# Side-chain swaps in a minibinder against a DUF302 protein

The target is a DUF302 domain-containing protein from Hyphomicrobiales.

Target sequence: MTNPEISSVPVTTEHVTIRSAKPFEAVRTALEAALPKLDNAYVQLLASGKVEAARDLLGRQAPLSIFGTRNHGQLLQIAGLQRRAIQYDIGNPLTASMMTRHVLSSALYAPIRVLLSEDQDGRAAFEYDRPRASFGQFGDKDVDAVAGELDGRLQEVLVAAAT

Starting binder sequence: MSERERIEAEARRLFEELKRRGPGALADRSAQFEAFARLAESSPVADLYREHRTLFMVAADDLYDEYLRSR

All structures and binding outcomes described here are computed rather than measured.

## 1. Val58→Ile + Asp65→Leu

In the starting binder, Val58 on helix 5 rests against target Leu94, while Asp65 grazes target Arg101. The predicted effect of these swaps on binding is unfavorable, so the starting design stands.

The mutant has no reliable bound structure. Removing an acid near an arginine may be costly, but that cannot be separated from the effect of isoleucine.

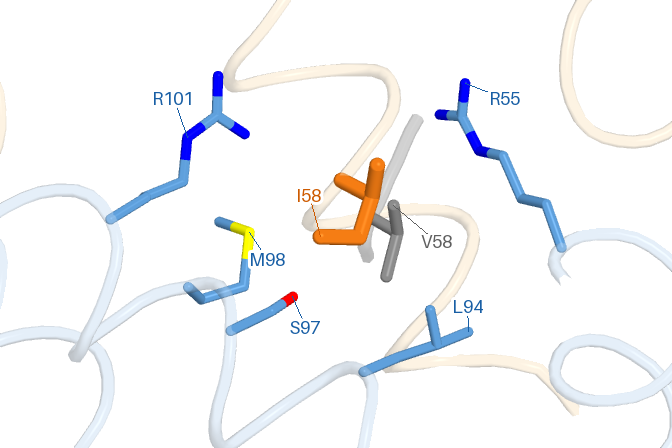
Binder Val58→Ile near target Leu94 and Met98, with the old side chain gray, the new one orange and target residues blue. Dashes in these pictures mark polar contacts in a single prediction; a bond that most other predictions lack is treated as absent in the text.

## 2. Arg4→Gln

Binder Arg4, on helix 1, forms salt bridges with target Glu52 and Asp56, despite lying near the positive target Arg55. The mutant is expected to lose affinity, and Arg4 stays.

The new contacts are uncertain. Neutral glutamine cannot form salt bridges, which suggests that arginine's attraction to the acids outweighs the nearby repulsion.

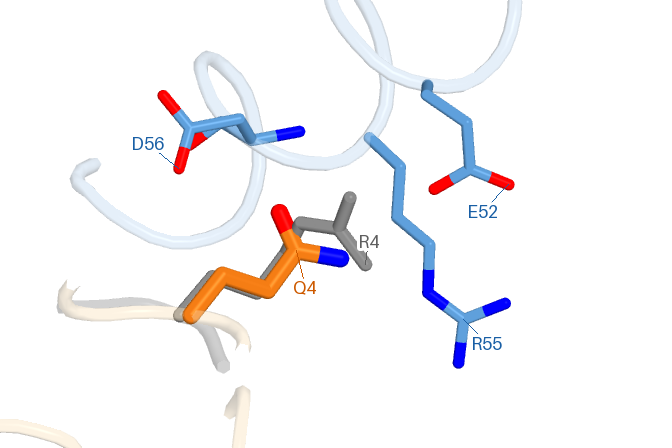
Binder Arg4→Gln beside target Glu52, Arg55 and Asp56.

## 3. Arg29→Asn + Ser30→Thr + Val58→Leu + Asp62→Glu

On binder helix 3, Arg29 pairs with target Asp142 and Ser30 brushes target Ala145. On helix 5, Val58 meets target Leu94 and Asp62 bridges to target Arg55 and Arg101. Put simply, these swaps are predicted to loosen binding, and none is kept.

No dependable pose emerges. Losing the charge at binder position 29 is one possible cause among several.

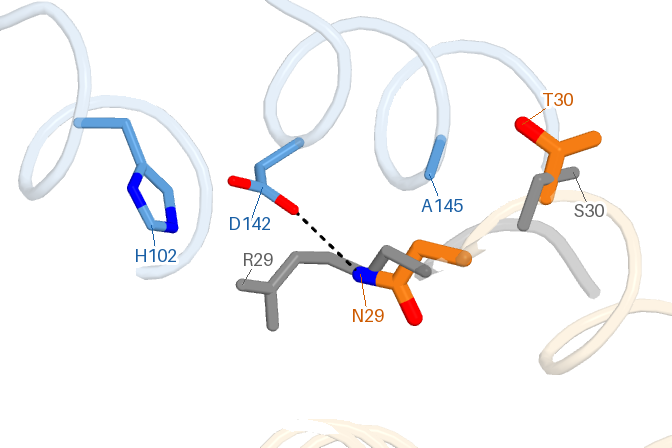
Binder Arg29→Asn + Ser30→Thr near target His102, Asp142 and Ala145.

## 4. Val58→Phe

Binder Val58, the small hydrophobic neighbor of target Leu94, now becomes aromatic. Modelled binding after the swap is stronger, making this the best design so far.

Phe58 keeps the contact with target Leu94 and reaches target Met98. Binder Thr54 also settles against target Pro63 and Asn92, hydrogen bonding to the proline's backbone. The broad ring probably covers this nonpolar patch better than valine. Isoleucine and leucine came with other swaps, so whether aromaticity itself matters remains open.

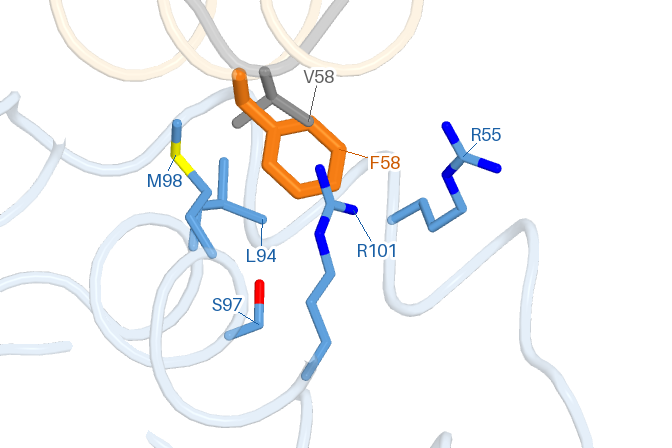
Binder Val58→Phe among target Arg55, Leu94, Ser97, Met98 and Arg101.

## 5. Phe33→Glu + His52→Leu + Thr54→Tyr + Asp61→Trp

Binder Phe33, on helix 3, lies against target Met98, Ala145, Val146 and Glu149. The binder's loop residue His52 skims target Gly59, its Thr54 bonds to target Pro63, and its Asp61 pairs with target Arg101. Predicted affinity sinks far below that of the best design so far, and the swaps are discarded.

The complex cannot be modelled confidently. Plausible costs include a charge on a largely nonpolar patch and bulky rings replacing compact polar groups.

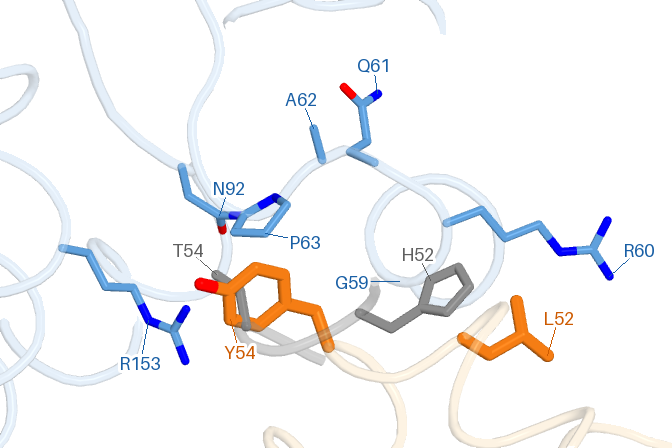
Binder Thr54→Tyr + His52→Leu near target Gly59, Pro63, Asn92 and Arg153.

## 6. Glu34→Gly + Asp65→Arg

Binder Glu34 lightly touches target Glu149, and binder Asp65 now forms a salt bridge with target Arg101. The computed effect on binding is strongly unfavorable, so neither swap is retained.

The bound arrangement is unresolved. Arginine would replace attraction with repulsion, and glycine may destabilize helix 3, so either could be responsible.

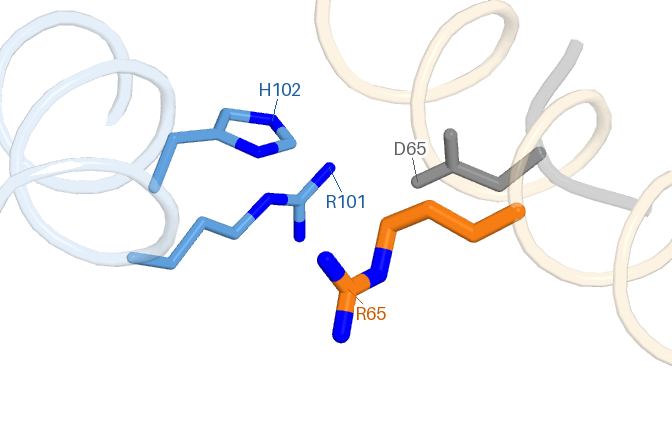
Binder Asp65→Arg beside target Arg101 and His102.

## 7. His52→Trp

Binder His52 sits in the loop before helix 5, just within reach of target Gly59. The mutant is predicted to lose affinity, and histidine remains.

Tryptophan lies against target Gly59 and Arg60, but binder Thr54 loses its packing and hydrogen bond with target Pro63. The larger ring seems to gain its contacts at the expense of a more useful neighboring interaction.

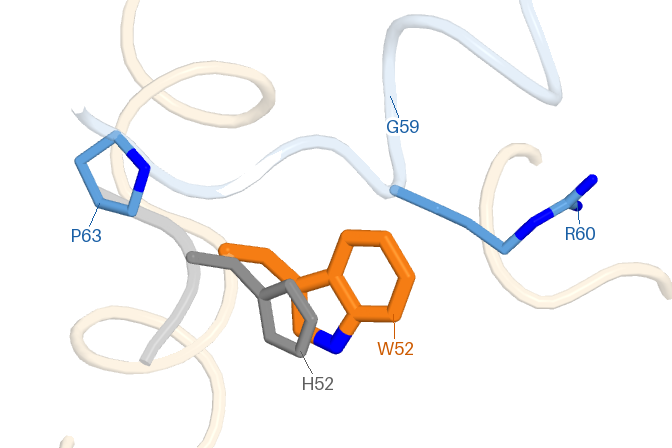
Binder His52→Trp near target Gly59, Arg60 and Pro63.

## 8. Ser30→Asn + Glu51→Gln

Binder Ser30 has only a glancing contact with target Ala145, as does binder Glu51, on helix 4, with target Pro63. In short, this mutant is expected to hold the target less tightly, and it is set aside.

Asn30 sits more fully against target Ala145, while Gln51 stays marginal. These contacts do not explain the decline.

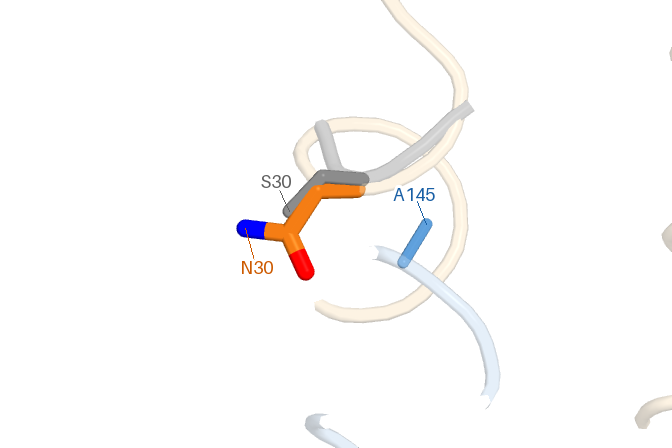
Binder Ser30→Asn beside target Ala145.

## 9. Arg4→Met + Glu8→Gln + Arg29→Lys + Phe33→Tyr

Salt bridges link binder Arg4 to target Glu52 and Asp56, binder Glu8 to target Arg55, and binder Arg29 to target Asp142. Binder Phe33 covers the patch around target Met98 and Val146. Computed binding after the swaps is much weaker, and all are dropped.

No trustworthy pose is available. Neutralizing Arg4 probably contributes, as in mutant 2, although neutralizing Glu8 or burying a tyrosine hydroxyl could add to the cost.

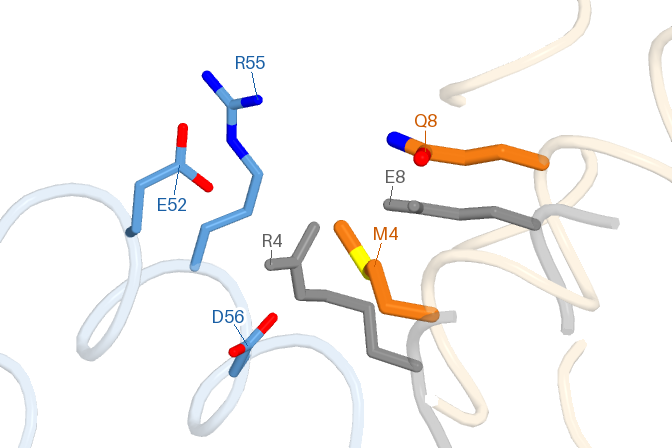
Binder Arg4→Met + Glu8→Gln near target Glu52, Arg55 and Asp56.

## 10. Asp61→Trp

Binder Asp61, on helix 5, touches target Met98 and forms a salt bridge with target Arg101. The mutant's modelled affinity falls far below that of the best design so far, so aspartate stays.

Tryptophan contacts target Met98, Arg101, His102, Asp142 and Val146, with hydrogen bonds to the methionine's backbone and the histidine. However, the salt bridge disappears, binder Arg29 leaves target Ala145, and binder Thr54 leaves target Pro63. Broader contact apparently cannot repay the lost charge pairing and the disturbance elsewhere.

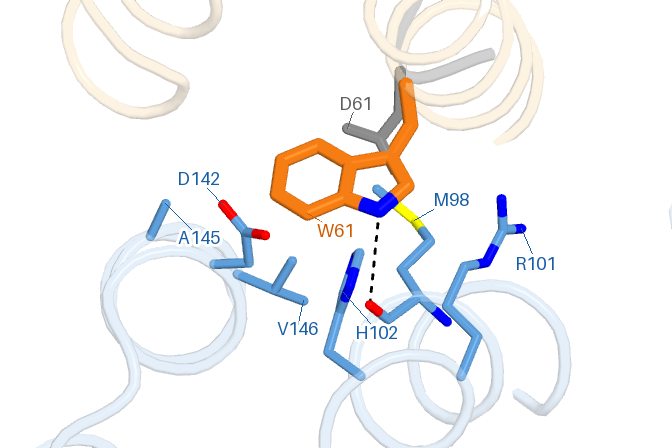
Binder Asp61→Trp among target Met98, Arg101, His102, Asp142 and Val146.

## 11. Arg53→Asn + Thr54→Ser + Met57→Leu + Asp62→Gln

Along binder helix 5, Arg53 lies near the like-charged target Arg153, Thr54 bonds to target Pro63, and Met57 meets target Met98, Val146 and Glu149. Binder Asp62 pairs with target Arg55 and Arg101. The predicted effect on binding is favorable, and all four swaps join Phe58 in the best design so far.

Asn53 hydrogen bonds to target Glu149, and Ser54 to target Asn92. Leu57 stays against target Met98 and Glu149, while Gln62 gives up the salt bridges. On helix 3, Ser30 gains a backbone hydrogen bond to target Asp142 as Arg29 loses its salt bridge there. Relief of the repulsion from target Arg153 is a plausible benefit, but no swap can be credited individually.

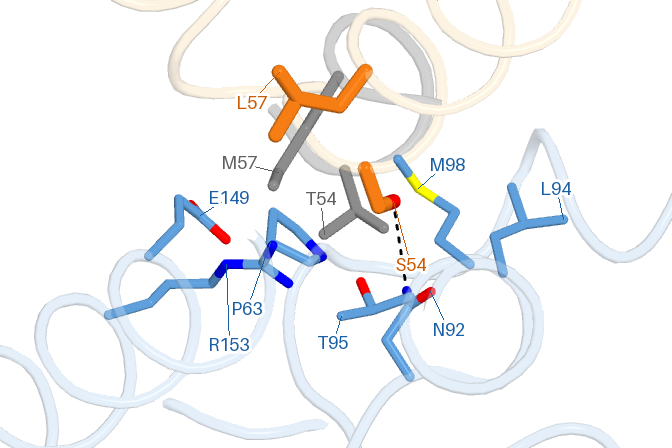
Binder Thr54→Ser + Met57→Leu near target Pro63, Asn92, Met98 and Glu149.

## 12. Phe58→Tyr + Asp61→Trp

Binder Phe58 covers target Leu94 and Met98, and binder Asp61 still pairs with target Arg101. This mutant is expected to lose a great deal of affinity and is not carried forward.

Its placement is uncertain. Asp61→Trp alone is already costly in mutant 10, so the result says little about the added hydroxyl at position 58.

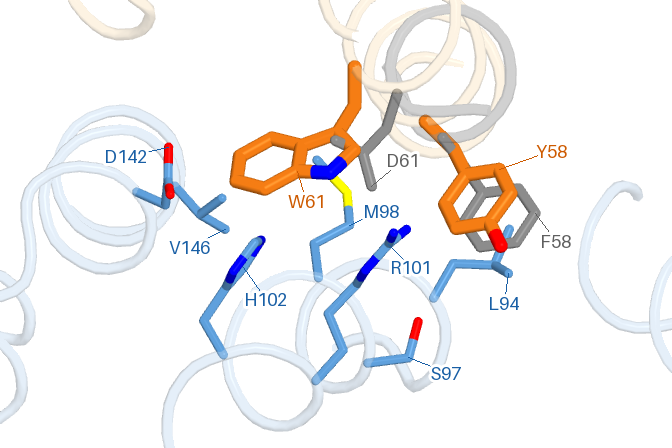
Binder Asp61→Trp + Phe58→Tyr near target Leu94, Met98, Arg101 and His102.

## 13. Arg50→Ile

Binder Arg50, on helix 4, only just reaches target Pro63. Put simply, the swap makes the modelled binder stick less tightly, and arginine is retained.

Isoleucine makes the same faint contact, so the interface offers no explanation. Its branched side chain may suit the helix less well.

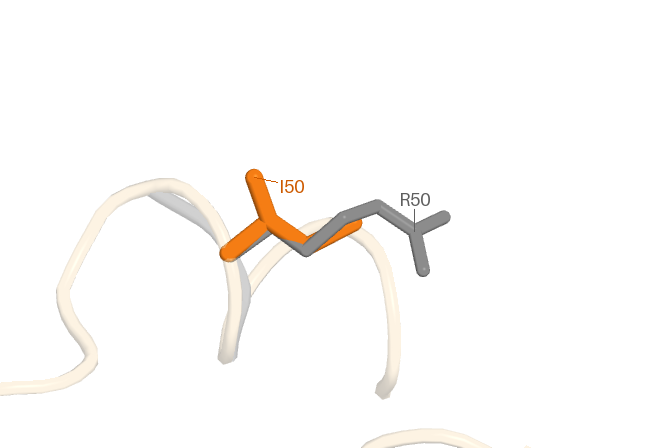
Binder Arg50→Ile, with no target residue close enough to be drawn.

## 14. Ser30→Ala + Glu51→Phe + Leu55→Ile + Leu57→Ile

Binder Ser30 touches target Lys141 and bonds through its backbone to target Asp142. The binder's Glu51 grazes target Pro63, its Leu55 rests on target Gly59, and its Leu57 meets target Met98 and Glu149. Predicted binding after these swaps is much weaker, and none survives.

The isoleucines keep the leucines' partners, Phe51 stays peripheral, and Ala30 moves to target Ala145. Binder Arg29 regains its salt bridge with target Asp142, but binder Phe33 and Asn53 lose hold of target Glu149. A shift in how the helices sit may underlie the loss.

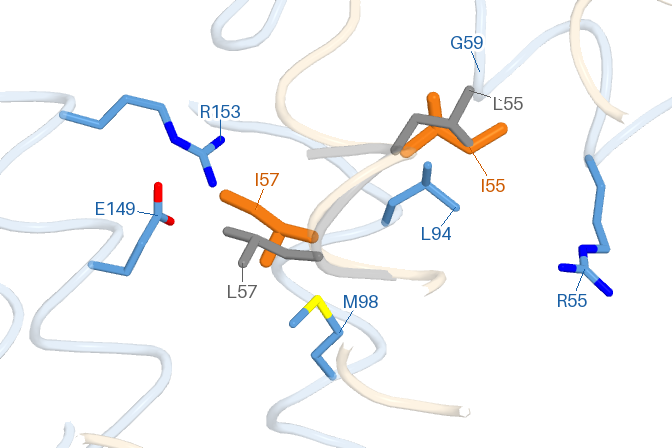
Binder Leu57→Ile + Leu55→Ile near target Gly59, Leu94, Met98 and Glu149.

## 15. Arg4→Ser + Glu8→Gln + Ser30→Thr + Gln62→Arg

Binder Arg4 pairs with target Glu52 and Asp56, while binder Glu8 currently has no stable partner. Binder Ser30 meets target Lys141 and Asp142, and binder Gln62 brushes target Arg101. Computed affinity drops far below that of the best design so far, which is unchanged.

The binder adopts a different pose, with Ser4 lacking any lasting contact and Arg62 bridging to target Glu149 and Glu156. Removing one positive charge and adding another elsewhere may encourage this rearrangement, whose new salt bridges do not appear to compensate.

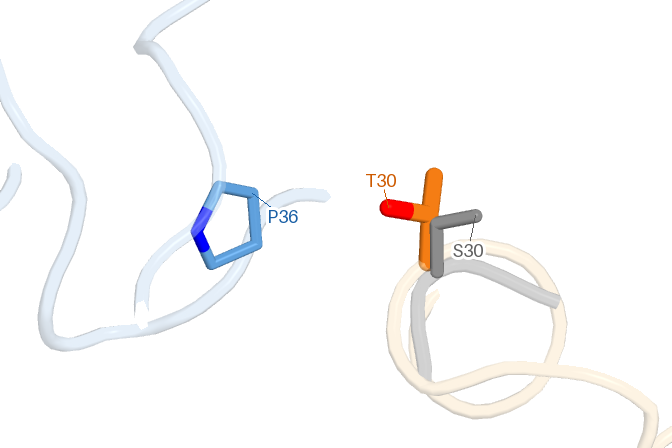
Binder Ser30→Thr near target Pro36, with the old binder laid onto the new pose.

## 16. Arg4→Gln + Glu34→Ser + Leu55→Arg + Leu57→Lys

Here the acid-pairing binder Arg4 changes along with binder Glu34, which rests on target Ala145, and the leucines facing target Gly59 and Met98. The modelled effect on binding is strongly unfavorable, and the swaps are abandoned.

No convincing complex is obtained. Beyond the Arg4→Gln penalty of mutant 2, the new arginine may repel target Arg55, and lysine would bring charge to a partly nonpolar contact.

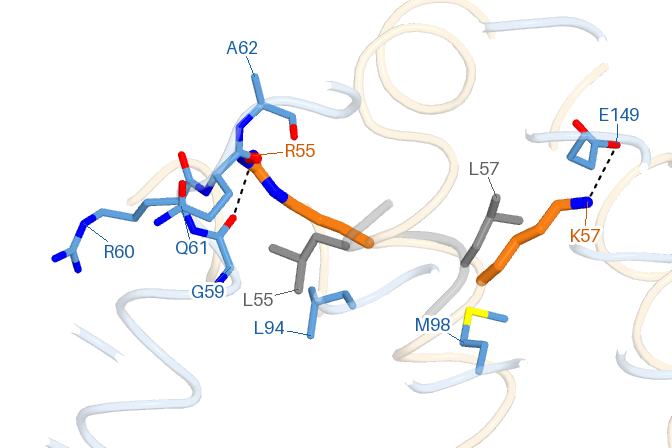
Binder Leu57→Lys + Leu55→Arg near target Gly59, Arg60, Met98 and Glu149.

## 17. Glu34→Gln + Leu55→Glu

Binder Glu34 lies against target Ala145, and binder Leu55 against target Gly59. The mutant is predicted to gain affinity and becomes the best design so far.

Binder Glu55 preserves the glycine contact and adds a salt bridge with target Arg55, against which binder Arg4 and Phe58 now also pack. Gln34 only skims target Ala145. The new charge pair is the likeliest explanation, although neither swap is tested alone and removing an acid near target Glu149 could also help.

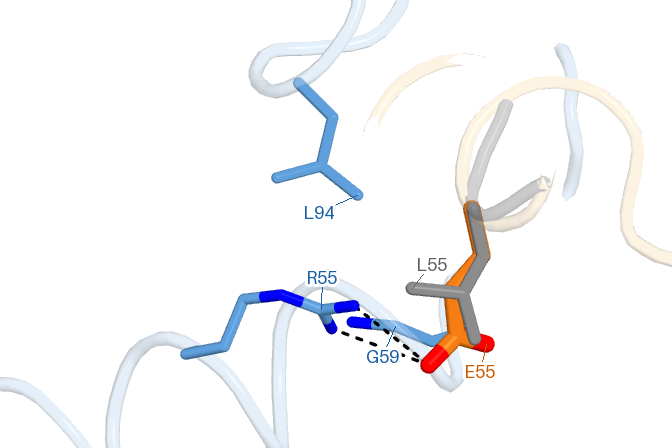
Binder Leu55→Glu beside target Arg55, Gly59 and Leu94.

## 18. Asp28→Gln + Arg29→Pro + Glu55→Gly + Leu57→Val

The binder's loop residue Asp28 pairs with target Lys141, and its Arg29 lies against target His102 and Asp142. Binder Glu55 bridges to target Arg55, while binder Leu57 meets target Met98 and Glu149. Binding after these swaps is expected to be much weaker, so none is adopted.

The pose is unreliable. Lost salt bridges and a shorter hydrophobic side chain may contribute, and proline and glycine could unsettle their helices.

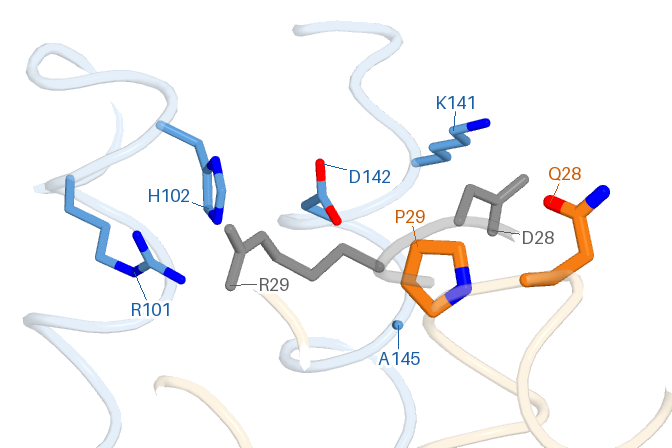
Binder Arg29→Pro + Asp28→Gln near target Arg101, His102, Lys141 and Asp142.

## The best design and what the target favors

The best design overall is mutant 17, which carries Glu34→Gln + Arg53→Asn + Thr54→Ser + Leu55→Glu + Met57→Leu + Val58→Phe + Asp62→Gln. Its predicted binding is far stronger than that of the start, and its interface is modelled with confidence.

Final binder sequence: MSERERIEAEARRLFEELKRRGPGALADRSAQFQAFARLAESSPVADLYREHNSEFLFAADQLYDEYLRSR

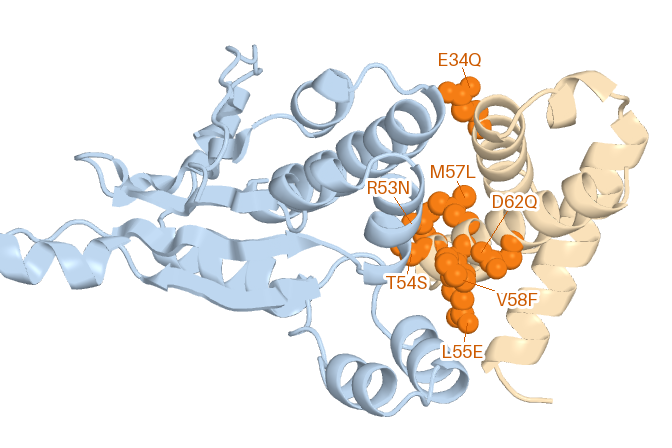
The final complex, with the target pale blue, the binder pale orange and side chains that differ from the start as orange spheres.

The predictions favor a hydrophobic center, with binder Phe33, Leu57 and Phe58 covering target Met98 and its neighbors Leu94, Ala145 and Val146. Phenylalanine at 58 is the only improvement isolated by a single swap.

Around this center, they favor complementary charges. Single swaps support binder Arg4 facing target Glu52 and Asp56, and the compact binder Asp61 facing target Arg101. Less direct evidence supports binder acids at 8 and 55 for target Arg55, at 28 for target Lys141, and at 65 for target Arg101. Small polar side chains appear to suit binder positions 30, 53 and 54, where the final model has hydrogen bonds from the Ser30 backbone to target Asp142, from Asn53 to target Glu149 and Arg153, and from Ser54 to target Asn92.

The predictions disfavor neutralizing binder Arg4, placing tryptophan at 52 or 61, and placing isoleucine at 50. Combined swaps also caution against charge in the hydrophobic center, positive residues facing target arginines, and glycine or proline in the contacting helices. Added bulk seems to pay where it extends nonpolar packing and leaves the surrounding polar contacts intact.